# Nanobody design against a molybdopterin synthase sulfur carrier subunit

The target is the molybdopterin synthase sulfur carrier subunit of a Clostridiales bacterium.

Target sequence: MVKTGETKVLKVSGPEGGKRLRFLTVTLSLYAGLDRHLSSPARGPLTVEVQQGLRVADVLEDLRVPREEVKVVIVNHRLTGLDHVLADGDRVAVFPTVAGG

Starting nanobody, numbered sequentially: QVQLVESGGGSVQAGGSLRLSCVASGDTFSLLVMGWFRQAPGKEREGVAALNKVTGSTYYADSVKGRFTVSLDNAKNTVYLQMNSLKPEDTALYYCAASNRPVIVFGLEGLYNYWGQGTQVTVSA

Computed backbone of the complex, before any changes:
């Protein structure tokens, strides 16, 4: 059974009043040089706060990791894919298409 | 269109305290994270502290945990950095930064859309 996360819900004050934004926390590991696309070197797994509803692909796009370089996506020790919708506490590992995989 | 203006920097002896302020103006309702980076002479800019406005979560560099506290006055669109027990190695130009992106990673400069011009903190031995 996957424990999907508690969705942290805060009311956001503003002109649109009453609108709720929700974020999840996931762990992201970029392997075999995929972290070179980040603005600074990764030192192990990243703690990523993600707006609810985003997929692995959306996170990688925002981090500027080309989806064409991605071969394997593992979520919580299971082979998954870029279209996986993230849940709170997900542990995501991403591996590239480079030869010798 | 967000402007960030830092204040509160200065010189202090080791062991002292300073409080930095960063006022956001413009389209501030779109901001999701506010925080602080610093750049010491000869070093790369590094994340110091951040606060997620949606969740209330806070993040700190290991070097400042227990000494620095980030907080938000949402009504004033102002983020603060309370710096206690200051050390000479805290000497740096401190930048306020903010993000409206739906993906947030503490310390990754590229995820922050808006930057202040910085305020100098100098800690003498």
């Amino acid at each position: 059974m996957v424990k999907t996360g508690e969705t942290k819900v805060l009311k956001v004050s503003g002109p649109e009043g009453g609108k709720r934004l929700r974020f999840l926390t996931v762990t992201l590991s970029l392997y075999a040089g995929l972290d070179r696309h980040l603005s600074s070197p990764a030192r192990g797994p990243l703690t990523v706060e993600v707006q609810q509803g985003l997929r692995v692909a959306d996170v990688l796009e925002d981090l500027r990791v080309p989806r064409e370089e991605v071969k394997v996506v593992i979520v919580n020790h299971r082979l998954t894919g870029l279209d996986h919708v993230l849940a709170d506490g997900d542990r995501v590992a991403v591996f590239p298409t480079v030869a010798g995989g | 269109q967000v402007q960030l203006v830092e204040s509160g920097g200065g010189s202090v002896q080791a062991g002292g305290s300073l409080r930095l302020s960063c006022v956001a103006s413009g389209d501030t309702f779109s901001l999701l994270v506010m925080g602080w980076f610093r750049q010491a002479p000869g070093k790369e800019r590094e994340g110091v502290a951040a606060l997620n406005k949606v969740t209330g979560s806070t993040y700190y560099a290991d070097s400042v945990k227990g000494r620095f506290t980030v907080s938000l006055d949402n009504a004033k669109n102002t983020v603060y950095l309370q710096m206690n027990s200051l050390k000479p190695e805290d000497t740096a130009l401190y930048y306020c930064a903010a993000s409206n992106r739906p993906v947030i990673v503490f310390g990754l400069e590229g995820l922050y859309n808006y930057w202040g011009q910085g305020t100098q903190v100098t800690v003498s031995a």

All structures and binding outcomes here are computed rather than measured, so they may be mistaken.

## Trial 1

Q: How do Y59L in CDR2 and G110Y in CDR3 affect the starting binder?

A: The variant ranks far worse, so the starting design remains the incumbent. Binder Y59 lies against target E49 and hydrogen-bonds to it, whereas leucine has no hydroxyl and touches target T47 instead. Y110 reaches target L38, S39, L63 and R64, but the backbone hydrogen bonds from binder 109 and 110 to target S39 disappear. The new contacts apparently cannot repay these polar losses.

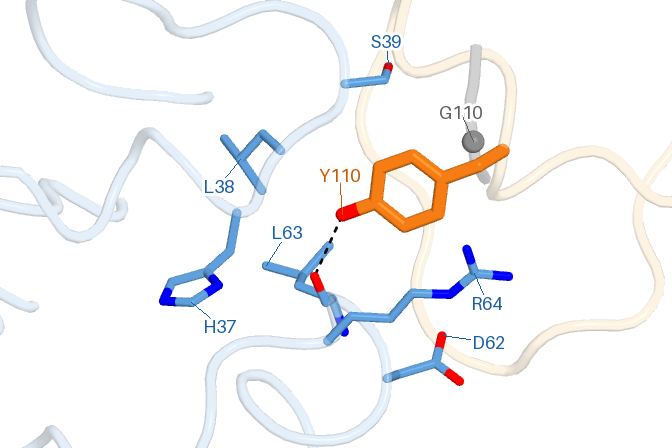
G110Y, with the old residue gray, the new one orange, and target residues including S39, L63 and R64 blue. Throughout, dashed lines are the polar contacts of just the one model drawn; only those that persist from model to model count as bonds in the text.

## Trial 2

Q: What follows from V33T in CDR1 and P102G in CDR3?

A: Predicted binding is improved, and both changes enter the incumbent. G102 gives up proline's packing against target Q51 and L54 but keeps the main-chain hydrogen bond with Q51. Binder L111 now touches target D62, while binder R101 loses its hydrogen bond to that residue's backbone. Glycine may let the loop settle more comfortably, although position 33, which has no lasting target contact before or after, could help indirectly.

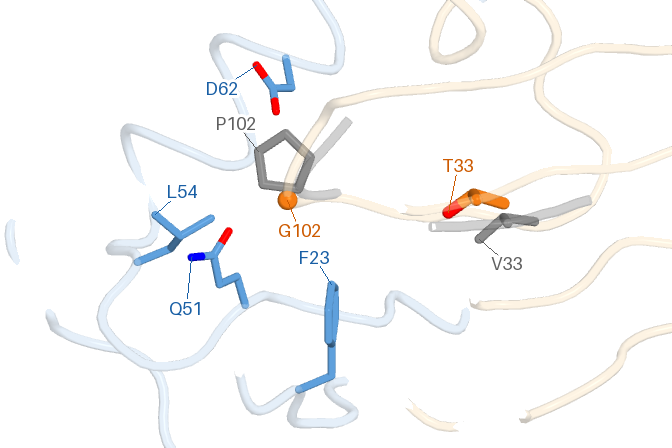
P102G and V33T, shown with target F23, Q51, L54 and D62.

## Trial 3

Q: How does the binder fare with T55S in CDR2 plus I104V, G107F and L108I in CDR3?

A: It ranks better and becomes the incumbent, with all four changes. S55 trades threonine's contacts with target K8 and F23 for a hydrogen bond to target E49. V104 stops packing against target F23 and E49 but preserves the backbone pairing with E49.

Where glycine made no lasting contact, F107 rests against target A42 and L46, and its backbone bonds to target S40. I108 keeps target L38 and adds S40. Binder E109 shifts its backbone bond from target S39 to S40, and binder R101 no longer sits near the like-charged target R64. Covering more nonpolar surface plausibly helps, but no single change can take the credit.

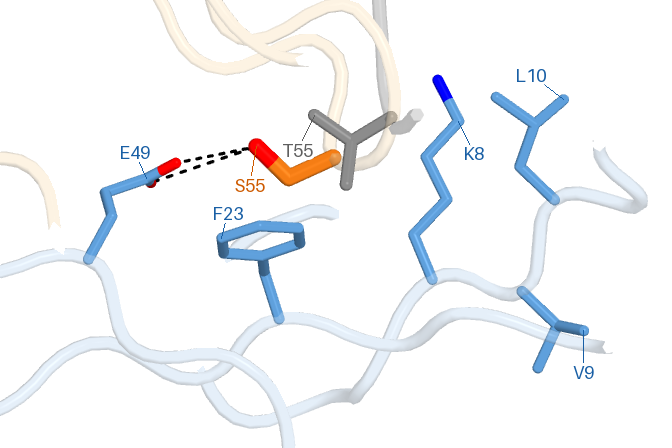
T55S beside target K8, F23 and E49.

## Trial 4

Q: What do N52Y and G56D, both in CDR2, do?

A: They greatly reduce predicted binding and are dropped. In the incumbent, N52 hydrogen-bonds to target E49, and G56 only grazes target K3 and K8. The variant cannot be placed reliably on the target, so any reason is an inference: tyrosine may be too bulky for the asparagine's place, or the loop may need glycine's flexibility.

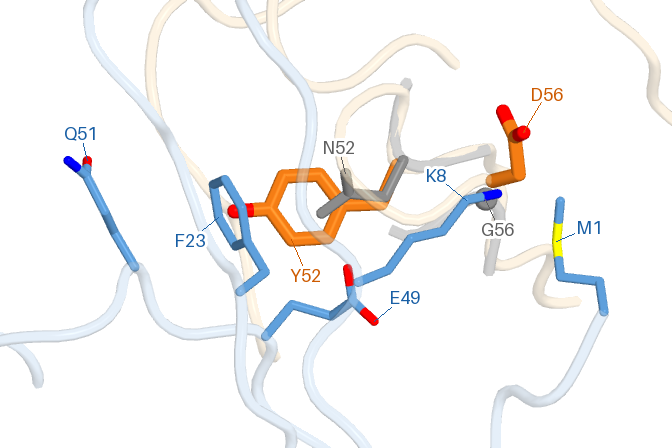
N52Y and G56D laid onto the incumbent's pose, near target K8, F23 and E49.

## Trial 5

Q: What happens when CDR3 takes R101I and G110R?

A: The design is predicted to bind far worse, and the incumbent stays. No dependable complex emerges. Isoleucine cannot form R101's salt bridge with target D62. Arginine at 110, where glycine's backbone bonds to target S39, could also bring bulk and positive charge too close to target R64.

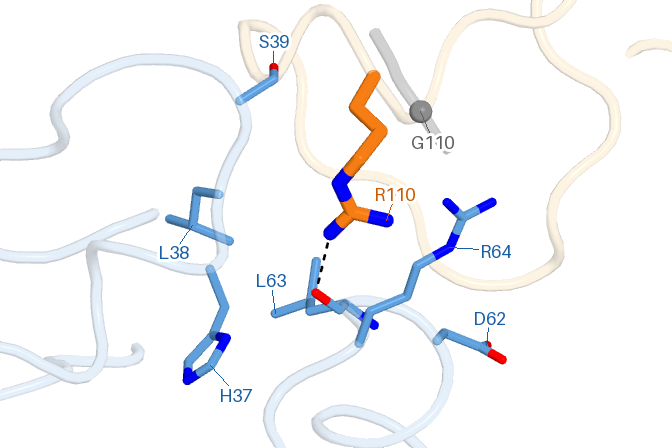
G110R among target S39, D62, L63 and R64.

## Trial 6

Q: How does V54I in CDR2 with L111R in CDR3 compare with the incumbent?

A: The pair underperforms badly in silico and is not kept. Binder V54 normally sits against target L21 and F23, and binder L111 against target D62 and L63. Arginine might seem a partner for D62, yet the variant has no trustworthy binding geometry. Replacing leucine's nonpolar packing with a charge may be costly, as may enlarging position 54.

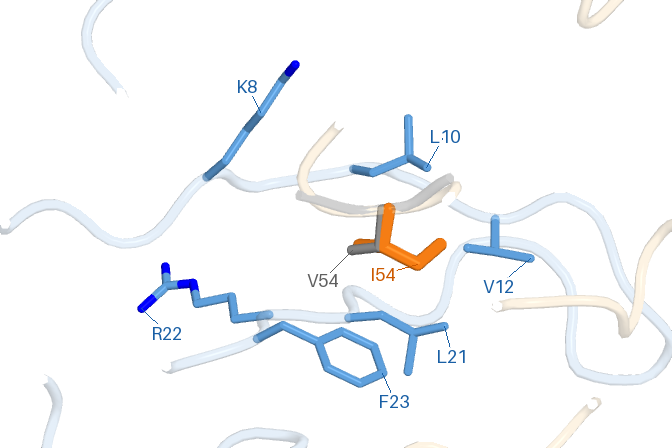
V54I overlaid on the incumbent's pose, with target L10, L21 and F23.

## Trial 7

Q: What is the effect of N52L and S55Y in CDR2?

A: Predicted binding is sharply reduced, leaving the incumbent in place. Binder N52 and S55 both hydrogen-bond to target E49. Leucine's side chain cannot do so, and tyrosine holds its hydroxyl much farther out than serine. The variant's placement is uncertain, but the carboxylate probably loses well-positioned partners.

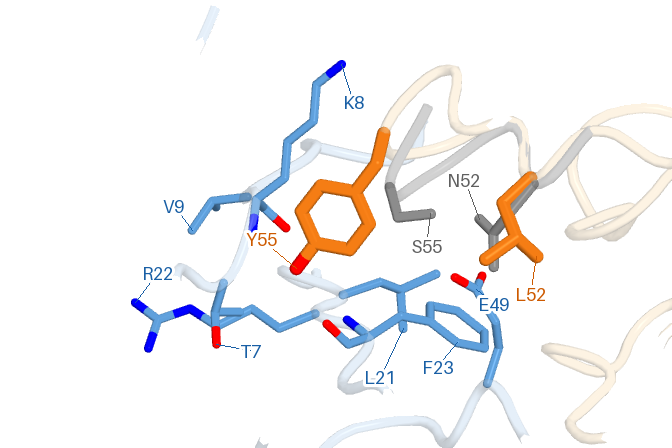
S55Y and N52L superimposed on the incumbent's pose, near target K8, F23 and E49.

## Trial 8

Q: Where does a variant with V54F and G102P rank?

A: It ranks far worse and is set aside, with no credible complex to inspect. Proline at binder 102 bonds through its backbone to target Q51 in the starting design, so it is not inherently incompatible. Phenylalanine may crowd target L21 and F23 where valine fits, though proline could also suit the altered CDR3 less well.

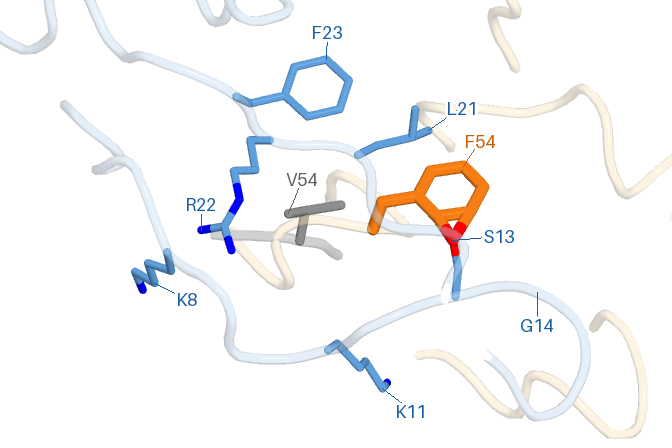
V54F beside target L21, R22 and F23.

## Trial 9

Q: What comes of combining N52I with G102E?

A: The combination is predicted to bind much worse, so neither change carries forward. Isoleucine removes the amide that bonds to target E49. Glutamate adds a charged side chain where binder G102 meets target Q51 backbone to backbone. Either could be responsible, and the binding arrangement is too uncertain to tell.

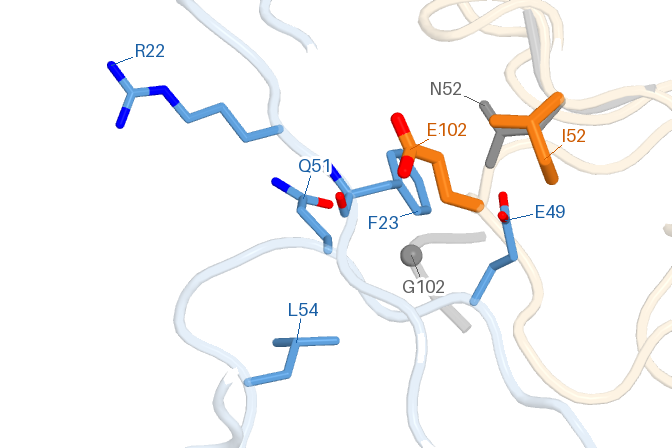
G102E and N52I placed on the incumbent's pose, with target E49, Q51 and L54.

## Trial 10

Q: How do F29L in CDR1 and N52V in CDR2 fare?

A: They rank far worse, and the incumbent holds. Binder F29 has no persistent target contact at this stage, which casts suspicion on valine's inability to replace N52's hydrogen bond to target E49. Without a reliable complex, however, an effect of F29L on the shape of CDR1 remains possible.

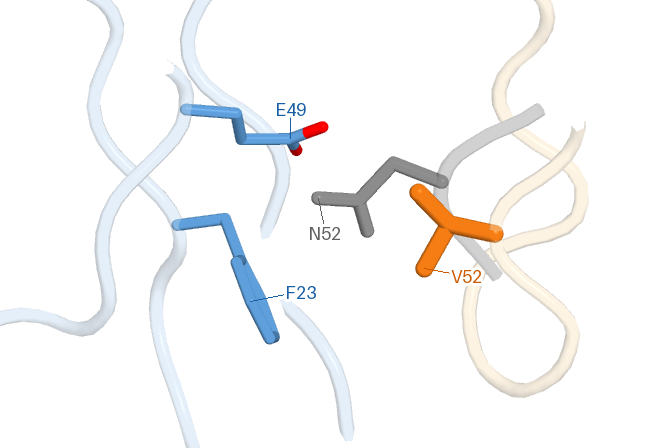
N52V next to target F23 and E49.

## Trial 11

Q: What results from N52D and G102A?

A: The variant heavily underperforms in silico and is discarded. It finds no convincing position on the target. Aspartate nearly matches asparagine in shape, but it replaces a hydrogen-bond donor with a negative charge that would likely repel target E49. Alanine may also restrict the binder's backbone beside target Q51.

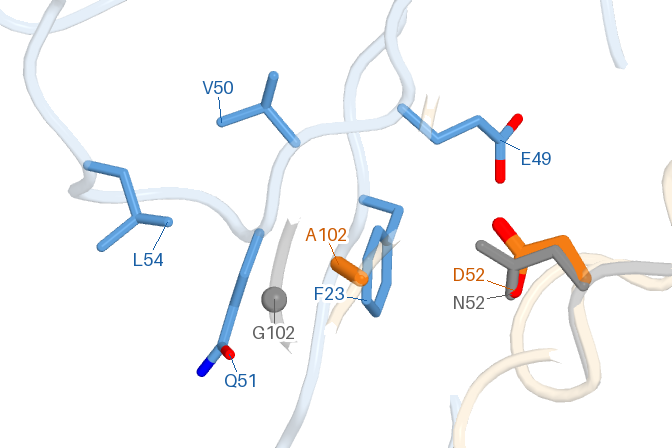
G102A and N52D laid over the incumbent's pose, near target E49, V50 and Q51.

## Trial 12

Q: What happens with V54S and G110S?

A: Predicted binding is essentially unchanged, and the incumbent is retained. S54 keeps valine's contact with target F23 but loses L21. S110 preserves the backbone bond to target S39, adds a side-chain hydrogen bond to it and touches target R64. A loss at 54 may offset a gain at 110, or both may matter little.

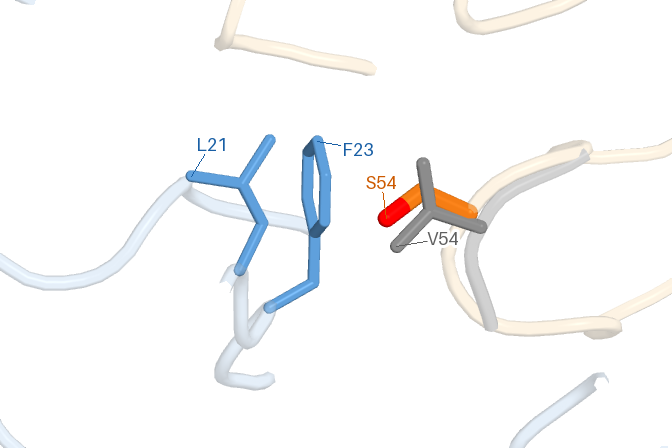
V54S with target L21 and F23, the old binder laid onto the new pose.

## Trial 13

Q: How does the design respond to S55Y and S57D in CDR2?

A: It ranks far worse, and both serines stay. Each hydrogen-bonds to target E49 in the incumbent. The variant's contacts cannot be assigned with confidence, but a large ring and an extra negative charge seem poor neighbors for that glutamate.

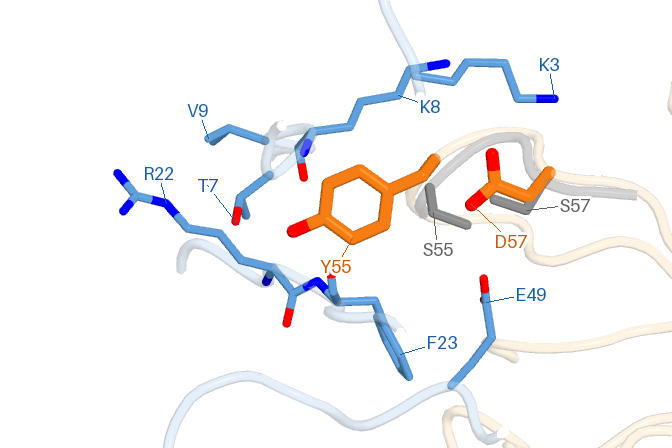
S55Y and S57D overlaid on the incumbent's pose, with target K3, K8 and E49.

## Trial 14

Q: What do N52I and V54M do together?

A: Predicted binding is greatly reduced, and the pair is dropped. Once more, binder 52 loses its donor for target E49 and no reliable complex is found. Methionine may also be too long for valine's place against target L21 and F23, but its separate effect is unknown.

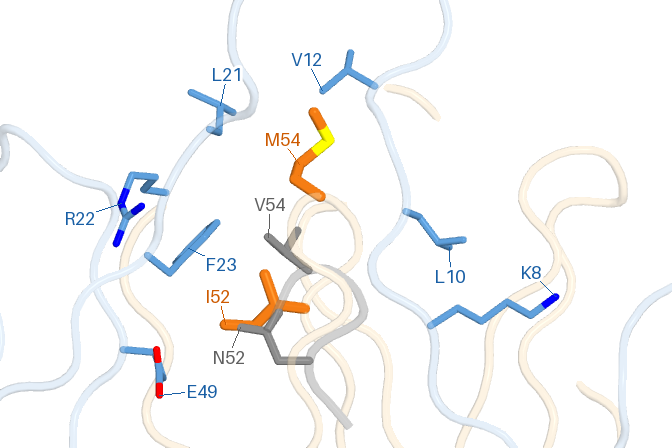
V54M and N52I near target L21, F23 and E49.

## Trial 15

Q: How does L32Y in CDR1 fare alongside G110S?

A: The design outperforms the incumbent in silico and replaces it. Binder L32 touches only target F23, while the larger tyrosine also reaches L21. S110 again adds a side-chain hydrogen bond to target S39 and contact with target R64. Since G110S with V54S only ties, the gain could come from Y32, from S110 with V54 intact, or from both.

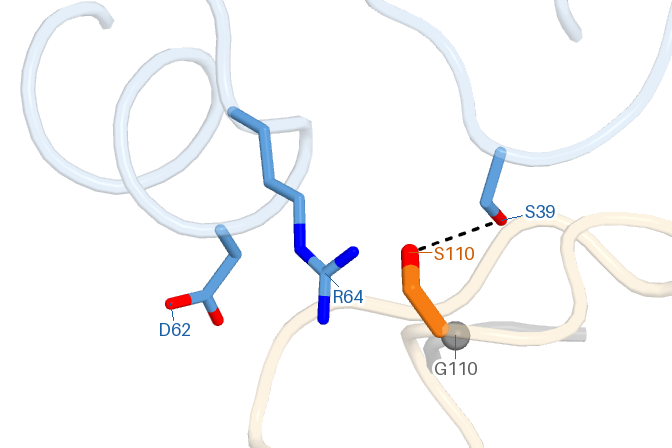
G110S beside target S39, D62 and R64.

## Trial 16

Q: What is the outcome of S57T and G102D?

A: This variant is predicted to bind far worse, so the incumbent stands. Threonine retains a hydroxyl that could serve target E49, though its methyl group might interfere. Aspartate could disturb the backbone pairing of binder G102 with target Q51. With no dependable placement, the contacts do not settle the cause.

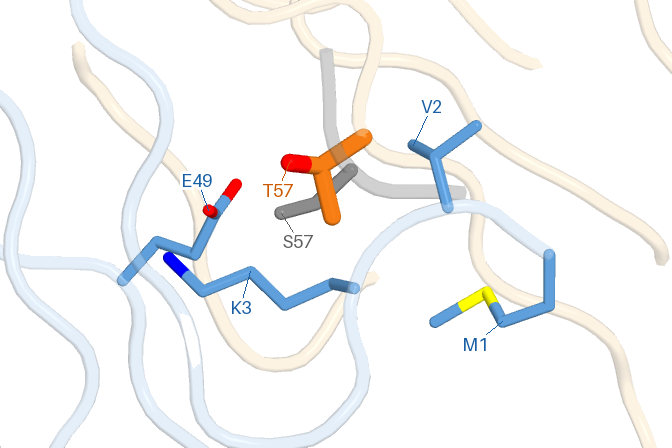
S57T superimposed on the incumbent's pose, near target K3 and E49.

## Trial 17

Q: Where do V54P and F107Y leave the design?

A: It ranks about the same, and neither change is adopted. P54 holds on to target L21 and F23 but loses L10. Y107 keeps the backbone bond to target S40 and exchanges packing against target A42 and L46 for a hydrogen bond to the backbone of target R43. Binder I108 trades target S40 for L46, and binder N52 loses its hydrogen bond to target E49. Gains and losses appear to balance, so that bond may not be indispensable.

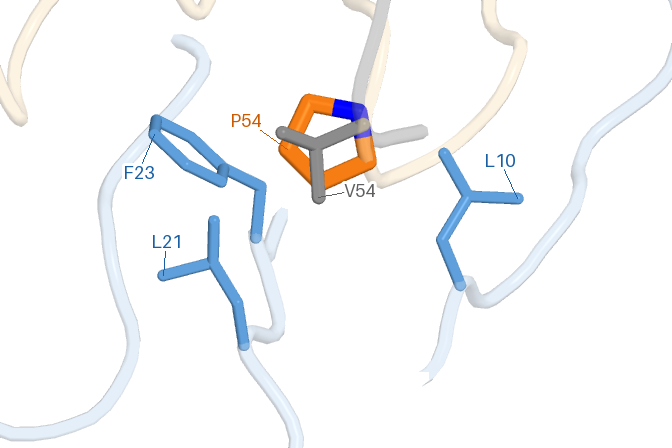
V54P with target L10, L21 and F23.

## What this target wants from a binder

The best design is that of trial 15, which ranks far better than the start and has a confidently predicted interface. It carries L32Y, V33T, T55S, P102G, I104V, G107F, L108I and G110S.

Final sequence: QVQLVESGGGSVQAGGSLRLSCVASGDTFSLYTMGWFRQAPGKEREGVAALNKVSGSTYYADSVKGRFTVSLDNAKNTVYLQMNSLKPEDTALYYCAASNRGVVVFFIESLYNYWGQGTQVTVSA

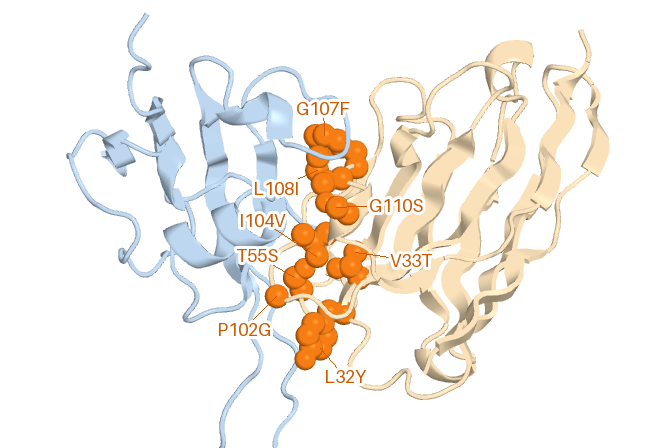
The whole final complex, with the target pale blue, the binder pale orange and side chains that differ from the start as orange spheres.

The predictions favor neutral hydrogen-bond donors around target E49, supplied by binder N52, S55, S57 and Y59. Nearby, the nonpolar patch at target L21 and F23 suits an aromatic ring at binder 32 and a compact residue at 54.

In CDR3, they favor G102 and V104 pairing through their backbones with Q51 and E49 of the target's strand. Hydrophobic binder V103, V105, F107, I108 and L111 cover target L38, A42, L46, V48, V59 and L63. Binder R101 supplies a positive charge for target D62, while E109's backbone and a small serine at 110 hold the target's S39–S40 loop.

The predictions disfavor replacing binder N52, putting acids or extra bulk beside target E49, enlarging binder 54 or 102, and placing large residues at 110. Variants lacking binder Y59, R101 or L111 also rank far worse. Every change is tested in combination, so these preferences are inferred from patterns rather than established for single residues.